# Computed binder candidates for a COQ10 START domain protein

The target is a bacterial coenzyme Q-binding protein, a COQ10 START domain-containing protein.

Target sequence: MKVYELNVTHQIDAPLDKVFDFFSKPENLSEITPAKLGFNILTPSPIKMEKGTLIDYTIKLAGIPLRWRSLITEYDPPKKFVDEQLNGPYSYWHHTHSFRAVNSGVEMNDVVRYAIPMGIIGRFMHAIWIKRDLNKIFNHRKQVIDNLLAAENK

Starting binder, a 93-residue minibinder: GVREMKDIQLKIHKLMPEIIQYLENGELEKAYERIKELEKLVKEAKKVVKRMKKNPEEAEEYKKALEGYNYAKRMLKQLRKDLAEAVKEALAQ

Structure prediction before any mutation:
């Protein structure tokens, strides 16, 4: 099994506890994910985030809505949480969310390790195109957050 | 039950990234030992899923547990195959 890695670092101009609280709530992630991905949470709100929490949602992959089930395998606020796929479009999905206070706010780091089933590669995307699209998603999320913070400061 | 399955799933999902890392680093003996642990956990998950299937009050949670078990079973098969390939490559050198 070939495992790929995406490692993205962004800075958010806000307090550590606020940044962690925002990103550790799946409802907030749904609002900052590009609308064309059709990110829709199926698990009833409010979701209690902790080690062992299951989250069901849908996403669109090439316009096709697919169910995704995530397991929270680590939960260490305000520093870190980990979600892994139990059922979804990848053969393997492991996403580490890390948060560290820095002089200019919070350094947020996303490390995704993933494997792709052959059928999906042959029909929809090559591995390099998936990595590019994941980068666009994280950059979009940062853009939305930066805009929301600018509006609050006004 | 539901709690027992959740505990097993958490242990499985701790082992999977460790095994992947050991295989990538060429630490084949460590990968083998962790795969043996994973085999035991998958067998335990199978037993729990069978008990949940027989209990009508757990029918919805049974579907979730079955999906998690099937994922773990597929990953165990893949990781054993990856280990066998890595051992074969090491012996060819």
């Amino acid at each position: 099994m070939k495992v790929y890695e995406l490692n993205v670092t962004h800075q958010i101009d806000a307090p550590l506890d606020k940044v962690f609280d925002f990103f550790s709530k799946p409802e907030n992630l749904s609002e900052i994910t590009p609308a064309k991905l059709g990110f829709n949470i199926l698990t009833p709100s409010p979701i209690k985030m902790e080690k062992g929490t299951l989250i069901d949602y849908t996403i669109k992959l090439a316009g096709i809505p697919l169910r995704w089930r995530s397991l929270i395998t680590e939960y260490d606020p305000p520093k870190k949480f980990v979600d892994e796929q139990l059922n979804g479009p990848y053969s393997y999905w492991h996403h580490t969310h890390s948060f560290r206070a820095v002089n200019s706010g919070v350094e947020m780091n996303d490390v995704v390790r993933y494997a792709i089933p052959m059928g999906i590669i042959g029909r929809f995307m090559h591995a390099i195109w998936i990595k590019r699209d994941l980068n666009k998603i994280f950059n979009h999320r940062k853009q939305v957050i930066d805009n929301l913070l600018a509006a609050e400061n006004k | 039950g539901v709690r027992e399955m959740k505990d097993i799933q958490l242990k499985i999902h701790k082992l999977m990234p460790e095994i992947i890392q050991y295989l990538e680093n060429g630490e084949l003996e460590k990968a083998y030992e962790r795969i043996k642990e994973l085999e035991k956990l998958v067998k335990e998950a199978k037993k729990v899923v069978k008990r949940m299937k027989k209990n009508p009050e757990e029918a919805e949670e049974y579907k979730k547990a079955l999906e998690g078990y099937n994922y773990a079973k597929r990953m165990l098969k893949q990781l054993r195959k990856d280990l066998a390939e890595a051992v074969k490559e090491a012996l060819a050198q």

Structures and binding effects alike come from computation; nothing here has been measured in a laboratory.

## 1. I20M

The first candidate carries one swap, I20M, in the binder's first helix. I20 rests against the target's M1 and Y92. The candidate scores below the starting design, which remains the best design so far. M20 still touches M1 and Y92, and the binder's L10 adds a contact with the target's T73, so the contacts do not explain the drop. Methionine's greater flexibility may cost something here.

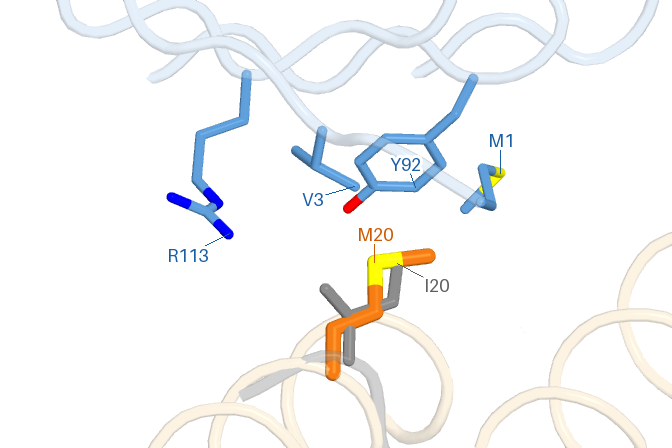
Close-up of I20M with the target's M1, V3, Y92 and R113; the old side chain is gray, the new one orange and the target's residues blue. Throughout, dashed lines are the polar contacts of just the one model drawn; the text goes by what most predictions agree on, which may be fewer bonds.

## 2. I8V and P17F

Two swaps in helix 1 come together. I8 has no steady contact with the target, while P17 sits against the target's H94. Predicted binding is stronger, and this candidate becomes the best design so far. V8 still makes no steady contact, and F17 keeps H94. In helix 3, the binder's K64 now reaches the target's L54, and E67 packs against R69 and N87; in helix 1, L10 loses L71 and H13 loses L86. A broad aromatic ring probably suits H94 better than proline's small one, though the pair is not tested separately.

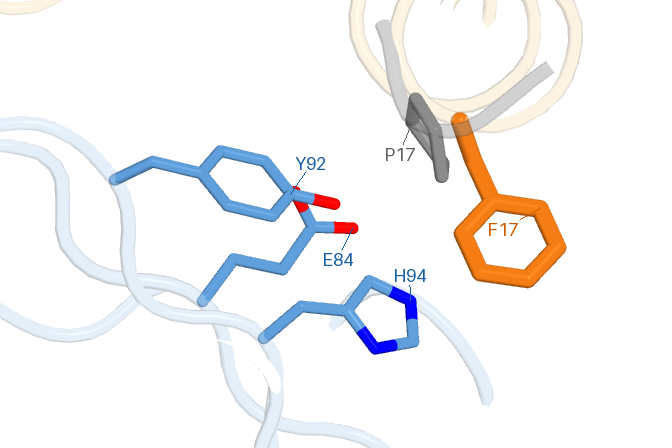
Close-up of P17F with the target's E84, Y92 and H94.

## 3. Q21E and D82Y

This candidate joins Q21E in helix 1 to D82Y in helix 3. Q21 only grazes the target's R113; D82 hydrogen-bonds to the backbone of the target's M1 and packs against that residue. Predicted binding is far weaker, and the best design so far stands. E21 does gain a salt bridge with R113, but Y82 has little more than a glancing contact with M1. The loss of the hydrogen bond at 82 is a plausible cause, although the two swaps cannot be separated.

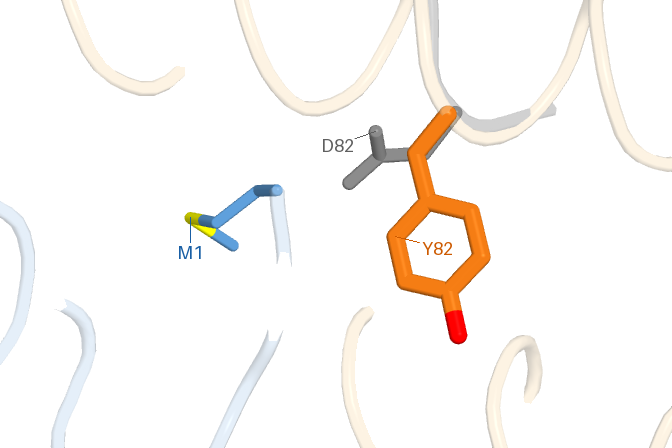
Close-up of D82Y with the target's M1.

## 4. F17V and D82S

Here F17V and D82S are made together. F17 lies on the target's H94, and D82 holds the backbone of M1 through its side chain. The candidate scores far below the best design so far, which is kept. The model does not settle on a reliable placement for this binder, so no new contacts can be read. Valine is smaller than phenylalanine and lacks its ring, and serine lacks aspartate's charge; either change, or both, may matter.

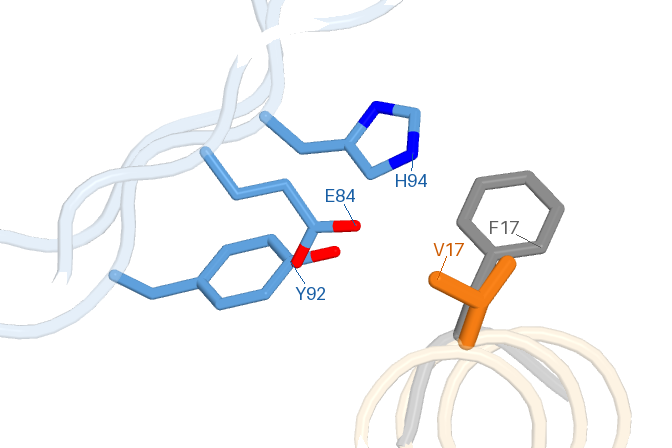
Close-up of F17V, with the variant laid onto the earlier design's pose, near the target's E84, Y92 and H94.

## 5. L10Y

The single swap is L10Y, in helix 1. L10 packs among the target's K51, G52 and T73. Predicted binding is weaker, and the best design so far is unchanged. Y10 keeps K51 and T73 but no longer touches G52. Tyrosine's bulk and its polar hydroxyl probably fit this spot less well than leucine's compact, greasy side chain.

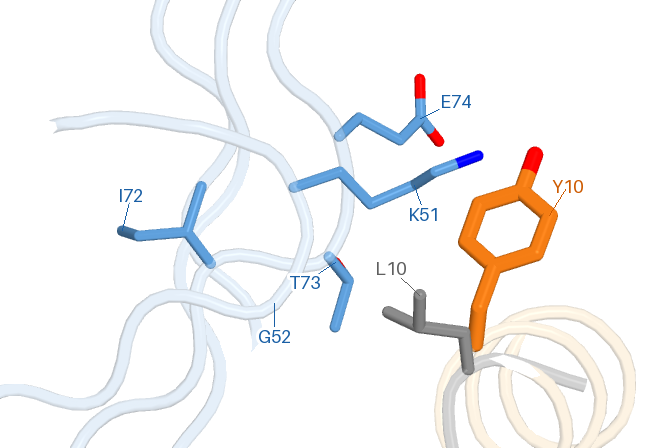
Close-up of L10Y with the target's K51, G52, I72, T73 and E74.

## 6. K64F

K64, in helix 3, touches the target's L54 and R69; the swap replaces it with phenylalanine. The candidate scores above its predecessor and takes over as the best design so far. F64 packs on R69 but gives up L54. Elsewhere, the binder's L10 regains L71 and H13 regains L86, while E67 loses its packing against R69 and N87. Lysine and R69 carry like charges, so an uncharged aromatic ring is likely the easier neighbor.

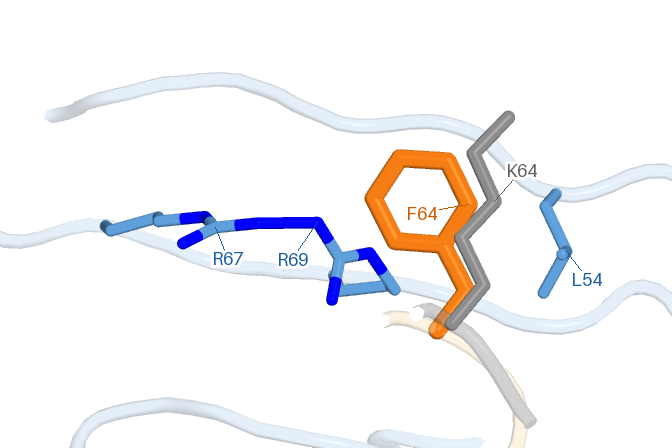
Close-up of K64F with the target's L54, R67 and R69.

## 7. E24N and M75E

One swap falls in each of two helices. E24, in helix 1, forms a salt bridge with the target's R113; M75, in helix 3, packs on M1. Predicted binding is weaker, leaving the best design so far in place. The binder shifts on the target. N24 now hydrogen-bonds to the backbone of M1, and E75 packs on and hydrogen-bonds to S91, but the binder's L10 loses K51 and G52. The new polar contacts may not repay the lost salt bridge and hydrophobic packing; which swap does more harm is unclear.

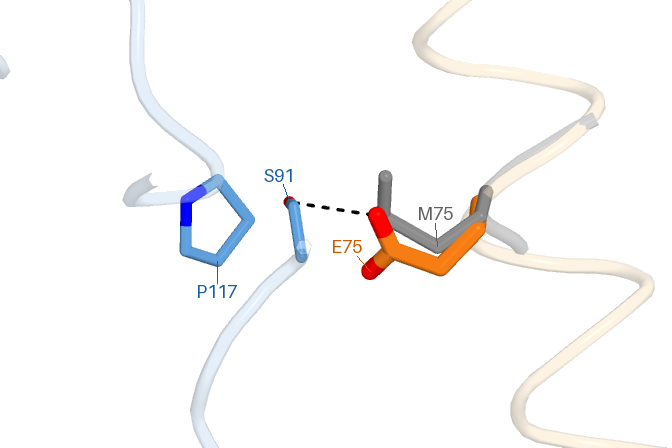
Close-up of M75E, with the old binder laid onto the new pose, near the target's S91 and P117.

## 8. E24I

Position 24 is now changed alone, from glutamate to isoleucine. E24 pairs with the target's R113 in a salt bridge. The candidate scores below the best design so far, which carries on. I24 has no steady contact with the target. A hydrophobic side chain cannot answer the charge on R113, which probably accounts for the loss.

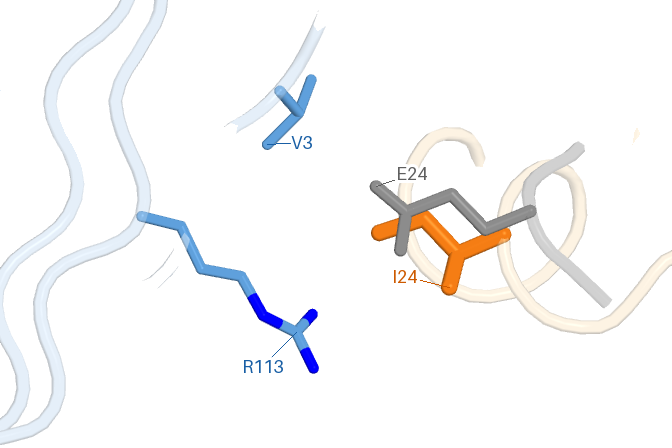
Close-up of E24I with the target's V3 and R113.

## 9. F17K

This swap puts a lysine where F17 packs on the target's H94. Predicted binding is weaker, and the best design so far is retained. K17 packs on E84 and forms a salt bridge with it, yet the binder shifts: K6 moves close to R69, a like charge, and L10 loses K51 and G52. The new charge pair apparently does not make up for the lost aromatic contact and the disturbed packing.

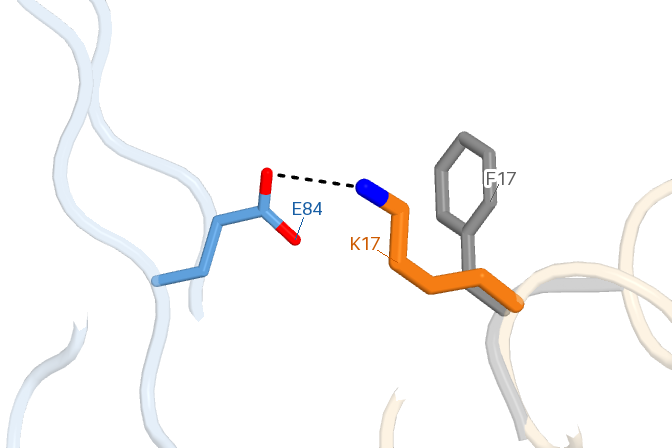
Close-up of F17K, with the old binder laid onto the new pose, near the target's E84.

## 10. Y71H and R74F

Both swaps lie in helix 3. Y71 packs on the target's L86, whereas R74 has no steady contact. Predicted binding is essentially level with the best design so far, which is not replaced. H71 hydrogen-bonds to the backbone of S91, and F74 only brushes that residue. The binder's H13 loses L71 and T73, and the salt bridge to R69 passes from the binder's E67 to its E61. Gains and losses may roughly cancel, but the swaps' separate effects are unknown.

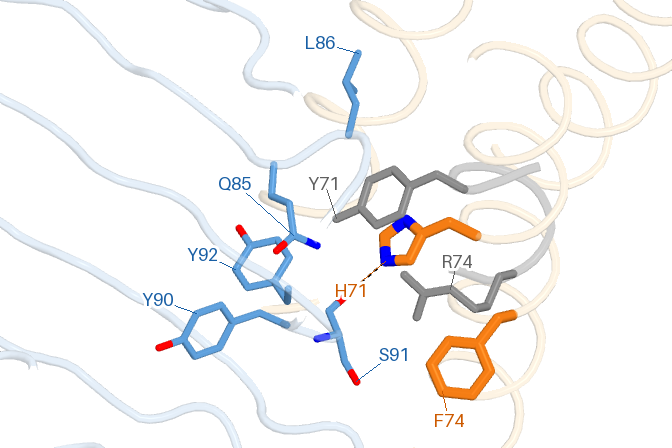
Close-up of Y71H and R74F with the target's Q85, L86, Y90, S91 and Y92.

## 11. F64Q

The swap F64Q removes an aromatic ring that packs on the target's R69. The candidate scores below the best design so far, so F64 stays. Q64 touches both L54 and R69, which means that the number of neighbors does not explain the result. The likelier reason is side-chain character: glutamine is uncharged, like phenylalanine, but polar and without a ring to lay against the arginine.

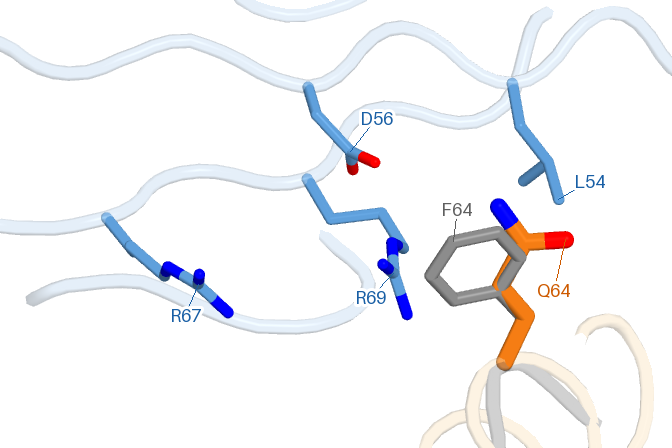
Close-up of F64Q with the target's L54, D56, R67 and R69.

## 12. L10T and E67D

L10T in helix 1 is paired with E67D in helix 3. L10 packs on the target's K51, G52, L71 and T73; E67 forms a salt bridge with R69. Predicted binding is weaker, and the best design so far holds. T10 touches only K51, while D67 keeps the salt bridge and adds a hydrogen bond to N87. The smaller, more polar threonine is the more likely source of the loss, though the swaps are not isolated.

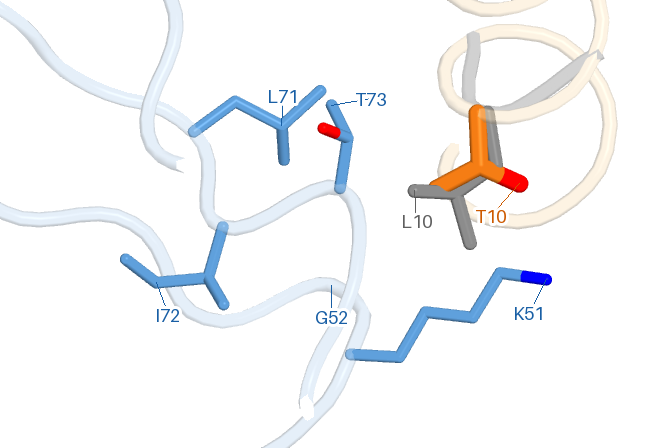
Close-up of L10T with the target's K51, G52, L71, I72 and T73.

## 13. F17W

F17, which packs on the target's H94, is exchanged for the larger aromatic tryptophan. The candidate scores about the same as the best design so far and does not displace it. W17 keeps H94 and also touches R113. Both residues offer an aromatic face to H94, which may be why they are nearly interchangeable in the prediction.

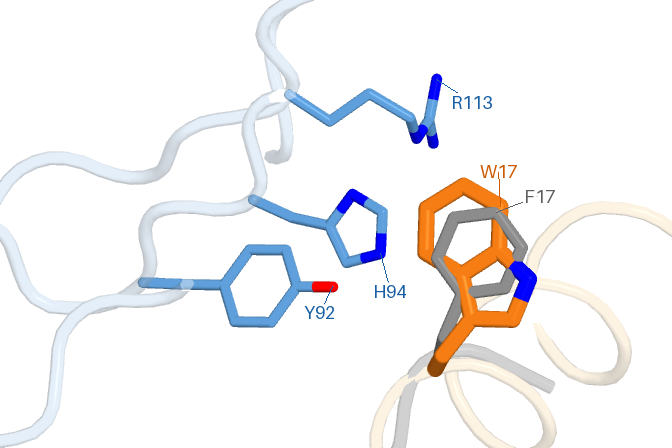
Close-up of F17W with the target's Y92, H94 and R113.

## 14. F17R

The same position now receives arginine in place of the phenylalanine on the target's H94. Predicted binding is far weaker; the best design so far is unaltered. R17 still packs on H94 and gains a salt bridge with E84, but the binder's H13 loses L71 and T73. As a likely reading, the salt bridge cannot stand in for a hydrophobic aromatic ring at this position.

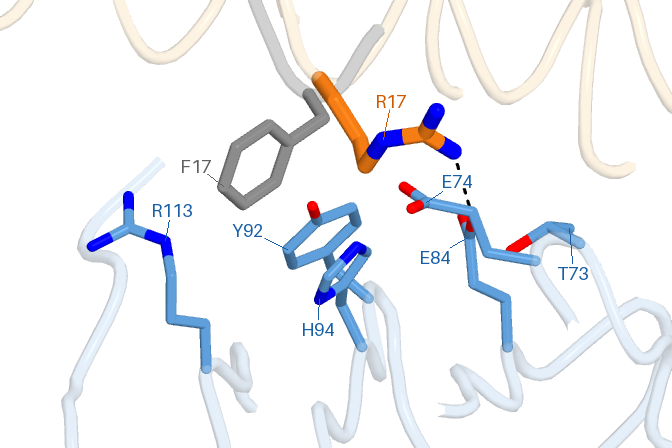
Close-up of F17R with the target's T73, E74, E84, Y92, H94 and R113.

## 15. E24R

E24R reverses the charge of the residue that forms a salt bridge with the target's R113. The candidate scores below the best design so far, which is kept. R24 finds a new partner in the target's E5 but also sits close to R113. Repulsion between the two arginines probably outweighs the new salt bridge.

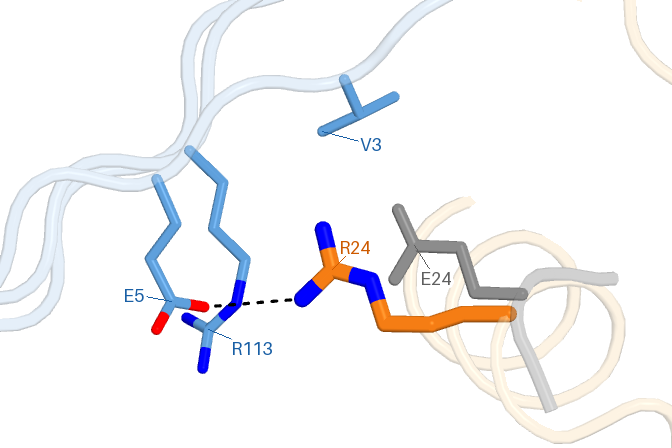
Close-up of E24R with the target's V3, E5 and R113.

## 16. R74A

R74, in helix 3, has no steady contact with the target, and the swap trims it to alanine. Predicted binding is far weaker, and the best design so far remains. The binder has no dependable modelled placement, so there are no new contacts to compare. The earlier contacts do not explain so large a loss.

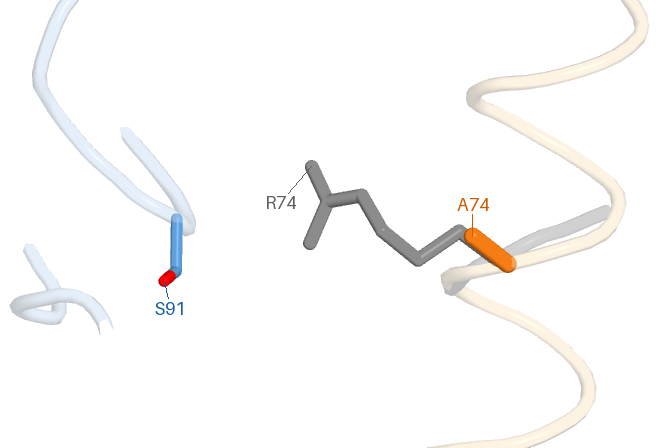
Close-up of R74A, with the variant laid onto the earlier design's pose, near the target's S91.

## 17. M16I

M16, in helix 1, makes only slight contact with the target's E84; the swap is to isoleucine. Predicted binding is stronger, and the candidate becomes the best design so far. I16 packs on Y92, while the binder's K63 comes near R67, a like charge. A compact hydrophobic side chain against the tyrosine ring is the probable benefit.

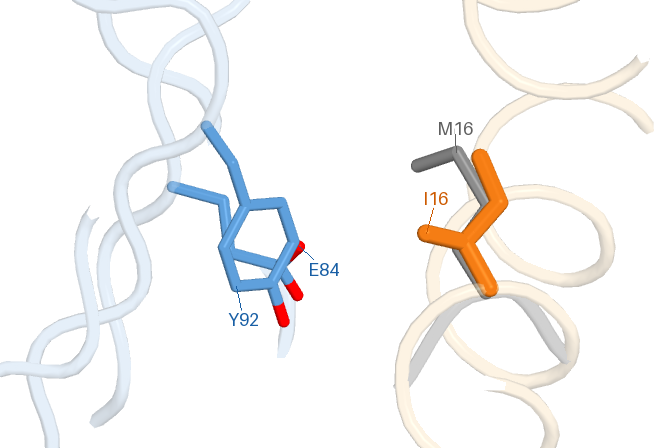
Close-up of M16I with the target's E84 and Y92.

## The final design

The last candidate is the overall best. It combines I8V, M16I, P17F and K64F, and its predicted binding is far stronger than the starting design's.

Final binder: GVREMKDVQLKIHKLIFEIIQYLENGELEKAYERIKELEKLVKEAKKVVKRMKKNPEEAEEYKFALEGYNYAKRMLKQLRKDLAEAVKEALAQ

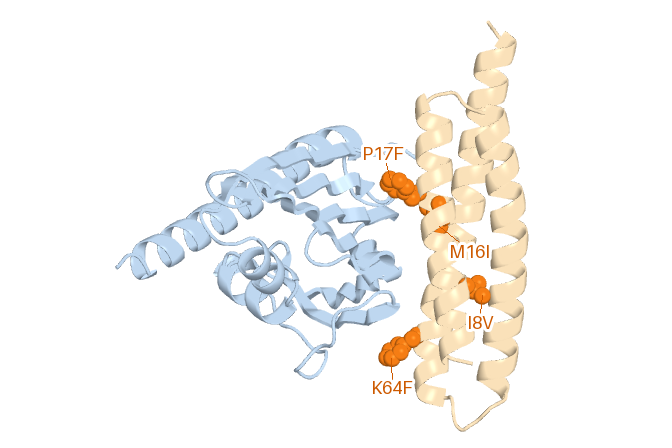
The whole final complex, with the target pale blue, the binder pale orange and the side chains that differ from the start shown as orange spheres.

## What this target wants from a binder

The predictions favor a first helix with a hydrophobic stripe and a well-placed negative charge. Position 10 wants leucine among the target's K51, G52, L71 and T73; tyrosine scores lower, as does threonine, though the latter was tested alongside E67D. Isoleucine is favored at 16 and 20, near Y92, over methionine. Position 17 wants a large aromatic against H94: phenylalanine and tryptophan score alike, while lysine and arginine lose despite reaching E84. Position 24 wants glutamate opposite R113; isoleucine and arginine both score lower.

On the third helix, position 64 favors phenylalanine beside R69 over lysine or glutamine. Aspartate at 82, bonded to the backbone of M1, looks worth keeping, but both replacements came with other swaps. R74 is less clear: alanine is predicted to do great harm, yet phenylalanine is tolerated alongside Y71H.

The main things to avoid are positive charge facing R113 or R69, and trading hydrophobic packing for a new salt bridge on the assumption that it will pay.